Mutating a nanobody against a ribosomal protein/NADH dehydrogenase domain

The target was a eukaryotic ribosomal protein/NADH dehydrogenase domain-containing protein, or possibly one domain of it: MSKAAFAGLKTLQELRFHLCQTSKGSEGVRNFLMSSYKNLKAASPTTPVLIREASGIEGKLYARYDYGVEKCVKLEGLDAKEVEKCLRDLVSSAP

The starting binder was a nanobody (VHH): QLQLVESGGGLVQAGGSMRLSCAASGTGTIKFMGWHRQAPGKQRELVARISDDYERFDDSVKGRFTISRDNTKNTVYLQMNSLKVEDTAVYYCAALGYDPDDDDDFDYYWGQGTQVTVSS

Folding the sequences together gives this model.
Amino acid sequence: MSKAAFAGLKTLQELRFHLCQTSKGSEGVRNFLMSSYKNLKAASPTTPVLIREASGIEGKLYARYDYGVEKCVKLEGLDAKEVEKCLRDLVSSAP
Amino acid sequence: QLQLVESGGGLVQAGGSMRLSCAASGTGTIKFMGWHRQAPGKQRELVARISDDYERFDDSVKGRFTISRDNTKNTVYLQMNSLKVEDTAVYYCAALGYDPDDDDDFDYYWGQGTQVTVSS
């Protein structure tokens, strides 16, 4: 894992993934988490990474920053590499 | 508000080529641009998508279609070669982007679609 892979993760208050357990639209999010969750937690063990699964929901990623600032990216239909790019961009754009 | 305008569709014979263009206008940041298509009676499905350092293609078009992006114009191009009757569909430009007047959410934005018809 590159040292720069999840730069800025320490400054986040929370990451929250929303996904459907079975839909094709959430397949990329599921694949990303399957391959990368351990590395993500290892990069900042104190940063909560919440995974919310429900039938029929769209894939989304929320990042909560200091002072209640929150951003959301829709992940529906993206593959695992596209999901990773969204995460990197979201982590690196902390206020 | 982010708006997408497609051009380039029409009628072409099998084996031929066609280029689609999609220009994005309005305020916001665009993370991905690309193309989906919807054949009669089918769901809208991804054809190709491009970001800064990654291109994704549906397996049915790999090797025949290419995608490129002009970031100075926020324009994406789909070059379709070796067209088959099965490529007949309405092609929709799509962007995953962010409108600063919204809740900082990235969401999908869609064009109106352009018909591509491949005759044998």
């Amino acid at each position: 894992m590159s040292k720069a892979a999840f730069a800025g993760l320490k400054t986040l208050q929370e990451l929250r993934f929303h996904l459907c357990q079975t839909s094709k639209g959430s397949e990329g999010v599921r694949n990303f988490l399957m391959s990368s969750y351990k590395n993500l937690k290892a990069a900042s063990p104190t940063t909560p990474v919440l995974i919310r699964e429900a039938s029929g929901i769209e894939g989304k990623l929320y990042a909560r920053y200091d002072y209640g600032v929150e951003k959301c990216v829709k992940l529906e239909g993206l593959d695992a590499k596209e999901v990773e790019k969204c995460l990197r961009d979201l982590v690196s754009s902390a206020p | 508000q982010l708006q997408l305008v497609e051009s380039g569709g029409g009628l072409v014979q099998a084996g031929g080529s066609m280029r689609l263009s999609c220009a994005a206008s309005g305020t916001g940041t665009i993370k991905f641009m690309g193309w989906h298509r919807q054949a009669p009676g089918k769901q809208r499905e991804l054809v190709a998508r491009i970001s800064d350092d990654y291109e994704r293609f549906d397996d049915s078009v790999k090797g025949r279609f290419t995608i490129s992006r002009d970031n100075t114009k926020n324009t994406v191009y789909l070059q379709m070669n070796s067209l088959k009757v099965e490529d007949t569909a309405v092609y929709y430009c799509a962007a995953l982007g962010y409108d600063p007047d919204d809740d900082d959410d990235f969401d999908y934005y869609w064009g109106q679609g352009t018909q591509v018809t491949v005759s044998s």

The site on the target ran from a strand, Glu70 to Lys74, through a loop carrying Gly77, Leu78 and Asp79, into a helix spanning Lys81 to Leu90, with Ser93 just beyond. It mixed hydrophobic side chains, including Val73, Leu78 and Cys86, with charged ones such as Glu82, Lys85 and Asp89.

All structures and outcomes here came from a prediction model, not from measurement, and real binding may differ. Each round made a mutation in the parent, the best nanobody so far, within one of its binding loops (CDR1, CDR2 or CDR3). Residues are numbered sequentially along each chain, not by an antibody scheme.

Round 1 tried p.Asp104Asn, removing a charge from a run of aspartates in CDR3. The starting nanobody could not be placed reliably on the target, so Asp104 had no known partners. Computed binding stayed about the same, and the parent was kept. The placement remained just as uncertain with asparagine.

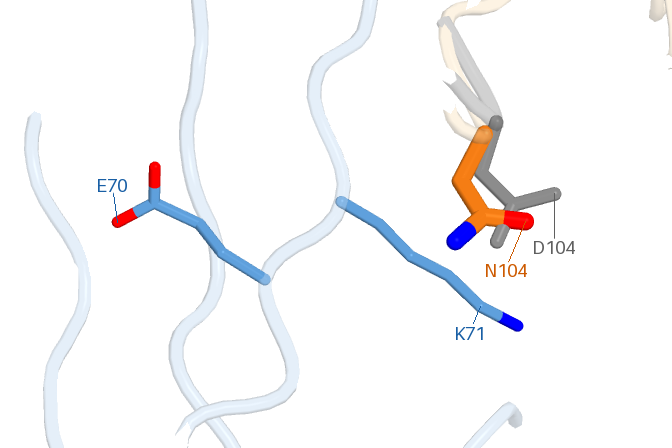
The binder's p.Asp104Asn is shown with the old side chain in gray, the new one in orange, and target residues Glu70 and Lys71 in blue. The close-ups each come from a single predicted structure, whose polar contacts are dashed; the text goes by what most predictions agree on, which may be fewer bonds.

Round 2 made p.Arg49Lys in CDR2, keeping the positive charge at a position with no defined contacts. The mutant came out behind in the prediction and was dropped. It had no trustworthy pose either. Lysine offers fewer hydrogen-bonding options than arginine, which may have mattered.

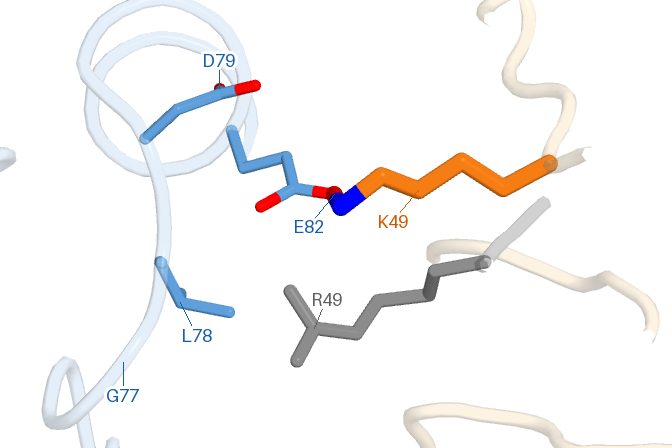
The binder's p.Arg49Lys appears with target residues Gly77, Leu78, Asp79 and Glu82.

In round 3, p.Asp52Ile exchanged a CDR2 carboxylate, its partners unknown, for a branched hydrocarbon. Computed binding went down, and Asp52 stayed. The position may favor a polar or acidic group, though the mutant's pose was too uncertain to show why.

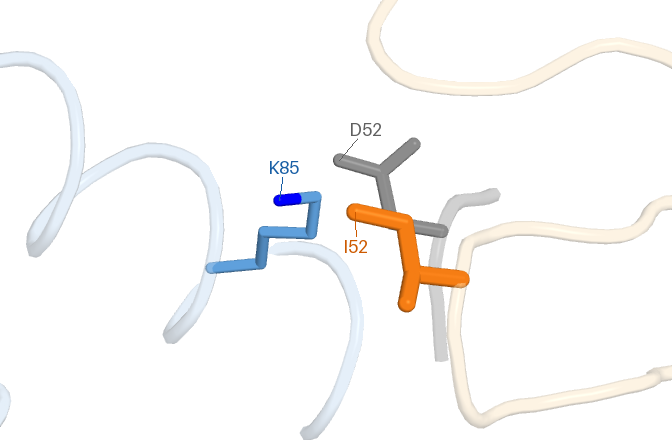
The binder's p.Asp52Ile is drawn with the target's Lys85.

Round 4 brought p.Arg56Tyr, putting an aromatic ring in place of another CDR2 arginine whose contacts were unresolved. The modelled interaction got weaker, so the parent remained. Tyrosine had no dependable contacts, and the loss of a long, positively charged side chain is only a possible explanation.

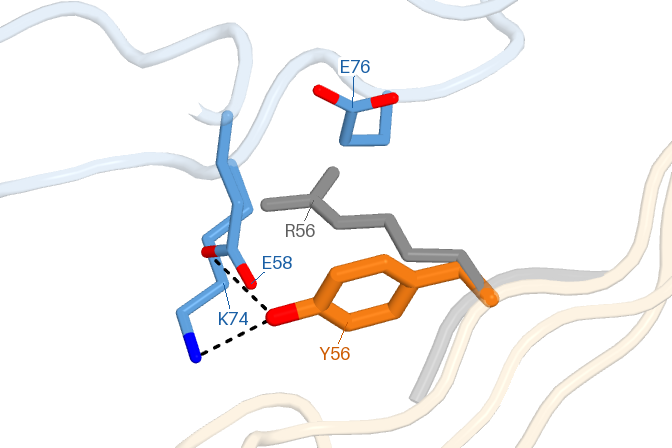
For p.Arg56Tyr, the old binder is laid onto the new pose, with target residues Glu58, Lys74 and Glu76.

Round 5 moved to CDR1 with p.Phe32Asn, replacing a ring that had no assigned partners with a small amide. This was predicted to weaken binding and was discarded. The complex was still poorly defined, but the result hinted that position 32 preferred something hydrophobic.

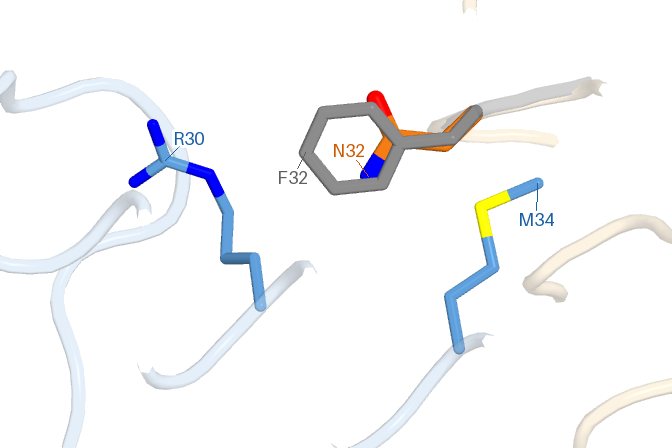
For p.Phe32Asn, the old binder is laid onto the new pose, with target residues Arg30 and Met34.

Round 6 tested p.Asp105Trp, at a CDR3 aspartate whose contacts were likewise unknown. The prediction was essentially unchanged, and the parent stood. Adding a large aromatic surface here did not settle the nanobody into a reliable position.

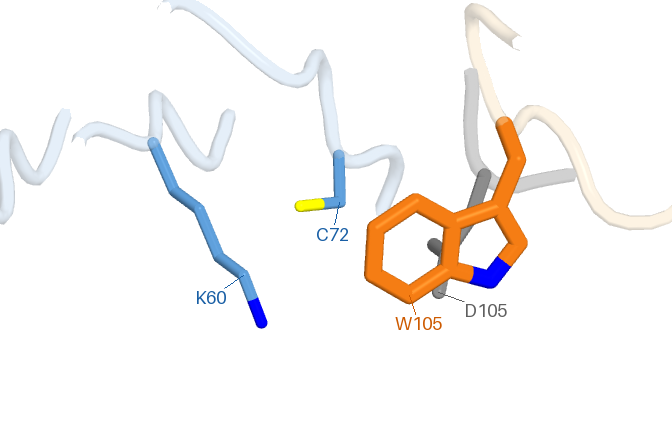
The binder's p.Asp105Trp is shown with target residues Lys60 and Cys72.

In round 7, p.Phe106Tyr added a hydroxyl to a CDR3 ring with no established place on the target. The mutant came out about level with the parent and was not kept. It did have interpretable contacts: Tyr106 lay against the target's Val73, and its backbone hydrogen-bonded to that of the target's Cys72. Such a bond makes no use of the added hydroxyl.

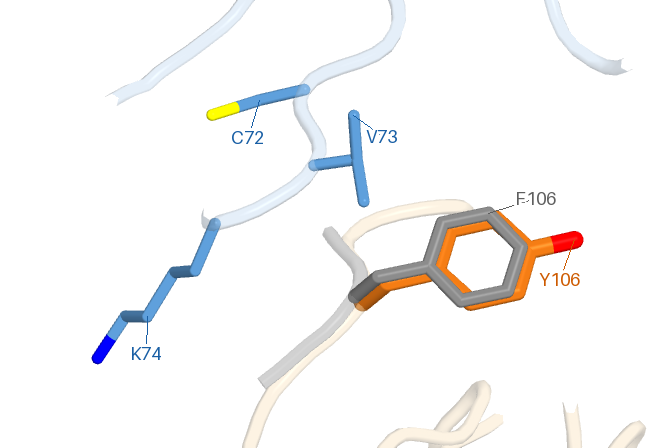
The binder's p.Phe106Tyr appears with target residues Cys72, Val73 and Lys74.

Round 8 made p.Lys31Leu in CDR1, where the lysine had no reliably modelled contacts. Computed binding went up, and the mutant became the parent. Leu31 rested against Cys86 and Asp89 on the target's helix. Leucine can probably cover the nonpolar cysteine without the cost of stripping water from a charged group.

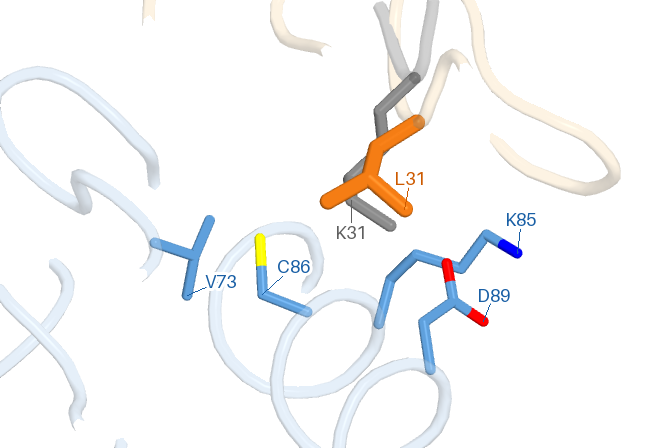
The binder's p.Lys31Leu is drawn with target residues Val73, Lys85, Cys86 and Asp89.

Round 9 applied p.Phe106Tyr to the Leu31 parent. Here Phe106 touched the target's Cys72, Val73 and Leu90 and shared a backbone hydrogen bond with Cys72. The modelled interaction got stronger, and the mutation was carried forward. Tyr106 retained the hydrogen bond and the contacts with Val73 and Leu90 but gained no partner, so the contacts did not explain the improvement. Since the same mutation had been neutral before, its value apparently depended on Leu31, perhaps because that residue helped settle the pose.

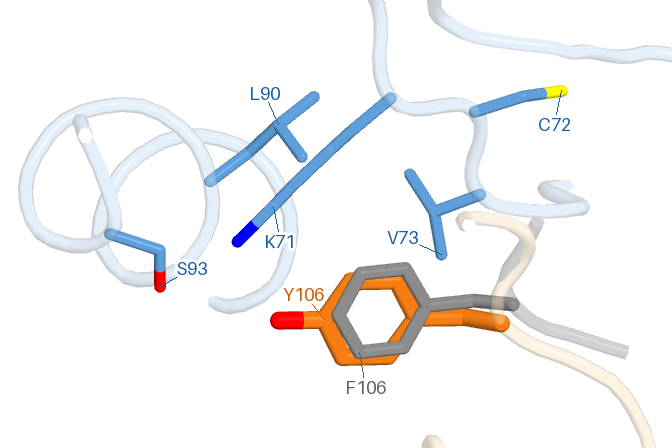
The binder's p.Phe106Tyr is shown with target residues Lys71, Cys72, Val73, Leu90 and Ser93.

Round 10 tried p.Leu31His, changing the CDR1 leucine that leaned on the target's Asp89 in this parent. Computed binding fell sharply, and Leu31 was retained. His31 still touched Asp89 and even formed a hydrogen bond to it. With both lysine and histidine trailing leucine, nonpolar character or shape seemed to matter more here than pairing with the acid. A new hydrogen bond may not repay the interactions with water that its partners give up.

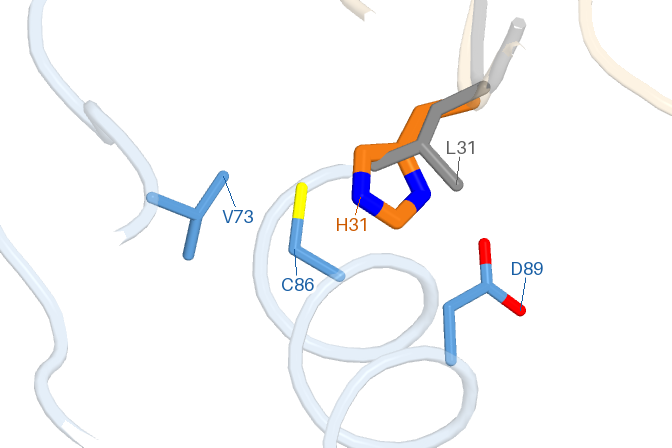
The binder's p.Leu31His appears with target residues Val73, Cys86 and Asp89.

In round 11, p.Leu96Asp altered a CDR3 leucine that only grazed the target's Val73, Lys74, Leu78 and Cys86. The mutant came out far behind in the prediction and was rejected. It could no longer be placed with confidence. A carboxylate was probably costly against this largely hydrophobic patch, although a change in the loop's own shape could also have contributed.

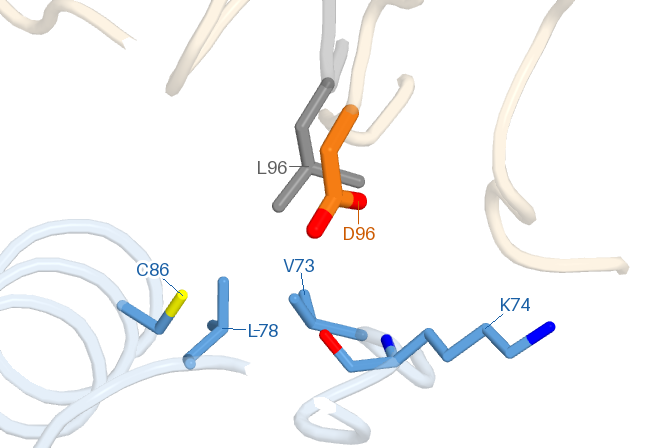
The binder's p.Leu96Asp is drawn with target residues Val73, Lys74, Leu78 and Cys86.

Round 12 made p.Phe32Ile in CDR1, where the ring lay against Glu82, Lys85 and Cys86 of the target's helix. The change was predicted to strengthen binding and joined the parent. Ile32 contacted the target's Leu78 and Glu82, and the contacts of CDR2 shifted too. The binder's Arg49 gave up its packing against the target's Glu82 and hydrogen-bonded to the backbone of Gly77. The binder's Asp52 met the target's Lys85, and its Arg56 formed a salt bridge with the target's Asp79.

A smaller side chain may have let CDR2 sit more favorably while preserving hydrophobic contact. That would also fit the setback with asparagine, which is smaller but polar, though it was tested in a different parent.

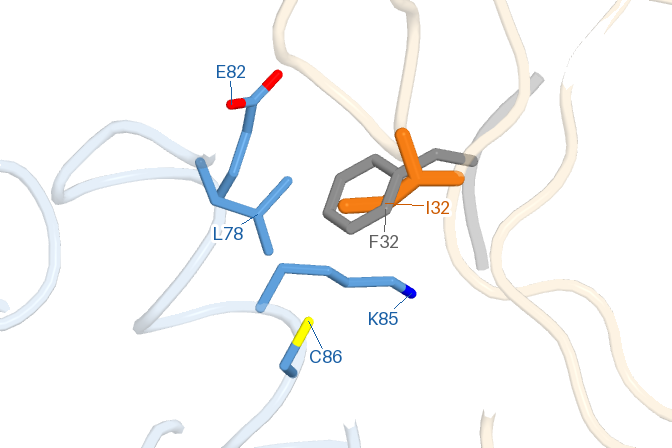
The binder's p.Phe32Ile is shown with target residues Leu78, Glu82, Lys85 and Cys86.

Round 13 returned to p.Asp104Asn, now that this CDR3 aspartate brushed the target's Glu70, Lys71 and Cys72. Computed binding hardly moved, and the parent was unchanged. Asn104 lay against the target's Lys71 and made a backbone-to-backbone hydrogen bond with Cys72. These closer contacts evidently brought no net advantage.

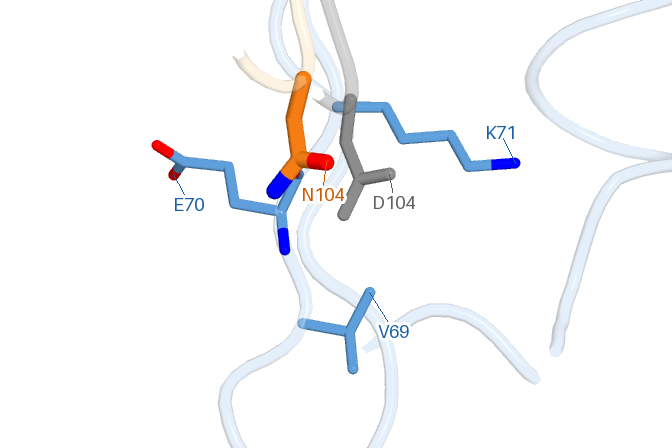
The binder's p.Asp104Asn appears with target residues Val69, Glu70 and Lys71.

In round 14, p.Ser51Ala removed the hydroxyl from a CDR2 serine in faint contact with the target's Lys85. The modelled interaction was about as strong as before, so serine stayed. Ala51 sat more snugly against that lysine, but either small side chain seemed adequate.

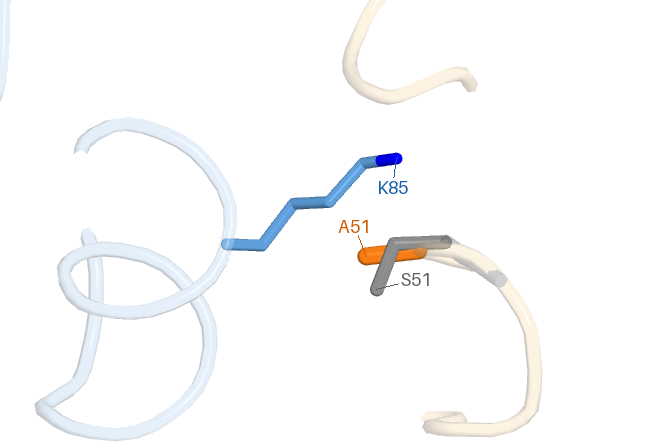
The binder's p.Ser51Ala is drawn with the target's Lys85.

Round 15 tested p.Tyr108Trp in CDR3, where the tyrosine only just reached the target's Glu76 and Leu78. The mutant came out ahead in the prediction and became the parent. Trp108 packed against the target's Leu78. Its larger ring system probably covered a hydrophobic side chain that tyrosine had merely skimmed.

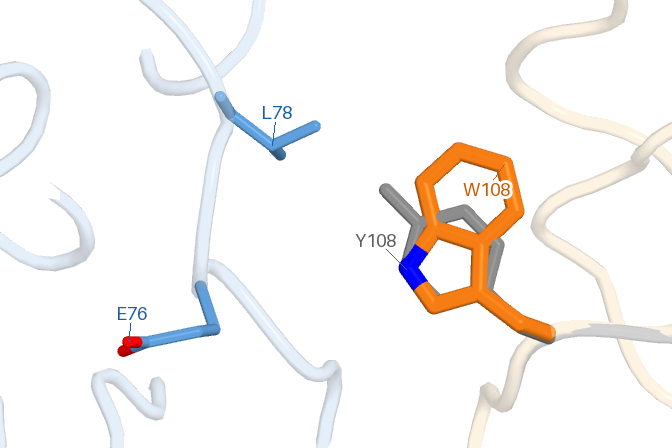
The binder's p.Tyr108Trp is shown with target residues Glu76 and Leu78.

Round 16 put p.Asp104Asn into the Trp108 parent, in which Asp104 still lightly touched the target's Glu70, Lys71 and Cys72. The prediction was roughly a tie, and the mutation was left out. Asn104 rested on the target's Lys71. Similar results across different parents suggested that this charge mattered little.

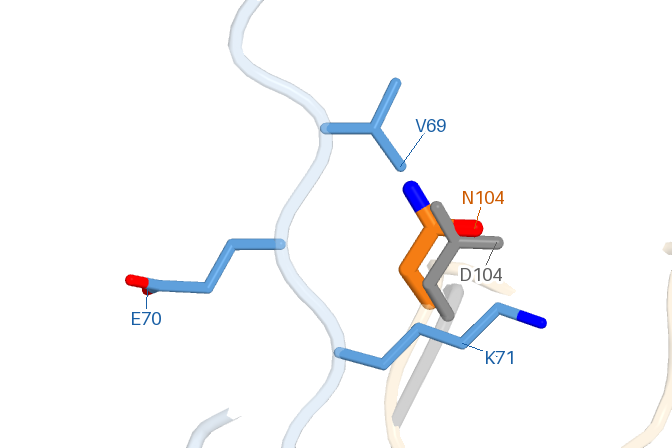
The binder's p.Asp104Asn is drawn with target residues Val69, Glu70 and Lys71.

Round 17 revisited p.Ser51Ala, with the CDR2 serine now making glancing contact with the target's Glu82 and Lys85. Computed binding held steady, and the parent was kept. Ala51 again lay against the target's Lys85, and the serine hydroxyl again appeared dispensable.

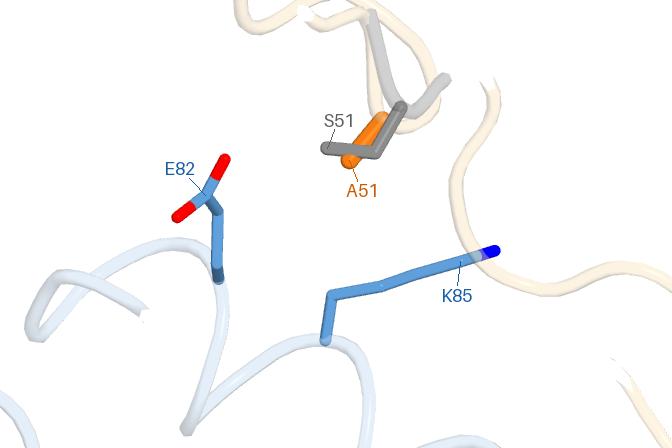
The binder's p.Ser51Ala appears with target residues Glu82 and Lys85.

Round 18 made p.Asp103Thr, at a CDR3 position with no consistent target contact. It made little difference to the modelled interaction and was not adopted. Threonine found no lasting partner either, probably because the position lay outside the interface.

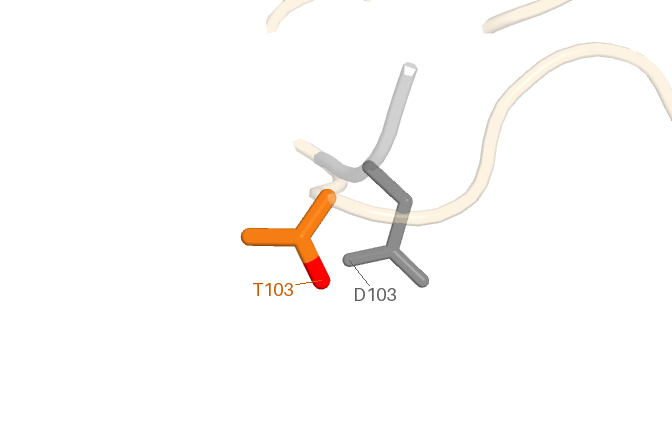
The binder's p.Asp103Thr is shown with no target residue close enough to draw.

The best design overall was the one from round 15, carrying p.Lys31Leu/p.Phe32Ile/p.Phe106Tyr/p.Tyr108Trp. Its predicted binding was far stronger than that of the starting nanobody, and its interface was modelled with confidence.

Its sequence was: QLQLVESGGGLVQAGGSMRLSCAASGTGTILIMGWHRQAPGKQRELVARISDDYERFDDSVKGRFTISRDNTKNTVYLQMNSLKVEDTAVYYCAALGYDPDDDDDYDWYWGQGTQVTVSS

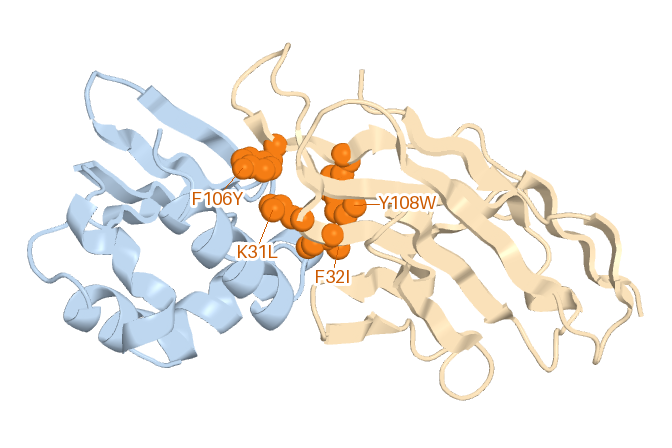
The whole final complex is shown with the target in pale blue, the binder in pale orange, and the side chains that differ from the start as orange spheres.

Against this target, the predictions favored well-fitted hydrophobic side chains in CDR1 and CDR3. In CDR1, that meant leucine at position 31, against the target's Cys86 and Asp89, and isoleucine at 32, against its Leu78 and Glu82. In CDR3, it meant leucine at 96 on the target's Val73 and tryptophan at 108 on its Leu78. Once the binder had Leu31, tyrosine was preferred at 106. In the final model it touched the target's Cys72, Val73 and Leu90, while its backbone paired with the target's strand at Cys72 and Lys74.

The favored design also matched the site's charges. The binder's Arg49 and Arg56 both reached the target's Gly77 backbone and formed salt bridges with its Glu82, and Arg56 also paired with its Asp79. The binder's Asp52 paired with the target's Lys85 and Arg88. Replacing any of these CDR2 residues lowered computed binding, although those tests preceded a reliable pose. The binder's Tyr54 hydrogen-bonded to the target's Asp79 and its Asp107 paired with the target's Lys74, but neither was varied.

The predictions argued against polar or charged replacements at binder positions 31, 32 and 96, above all histidine at 31 and aspartate at 96. They were indifferent to the mutations tried at 51, 103, 104 and 105. What they favored was a binder that covered the target's nonpolar patch, followed its strand with the CDR3 backbone, and kept the CDR2 arginines and aspartate facing opposite charges.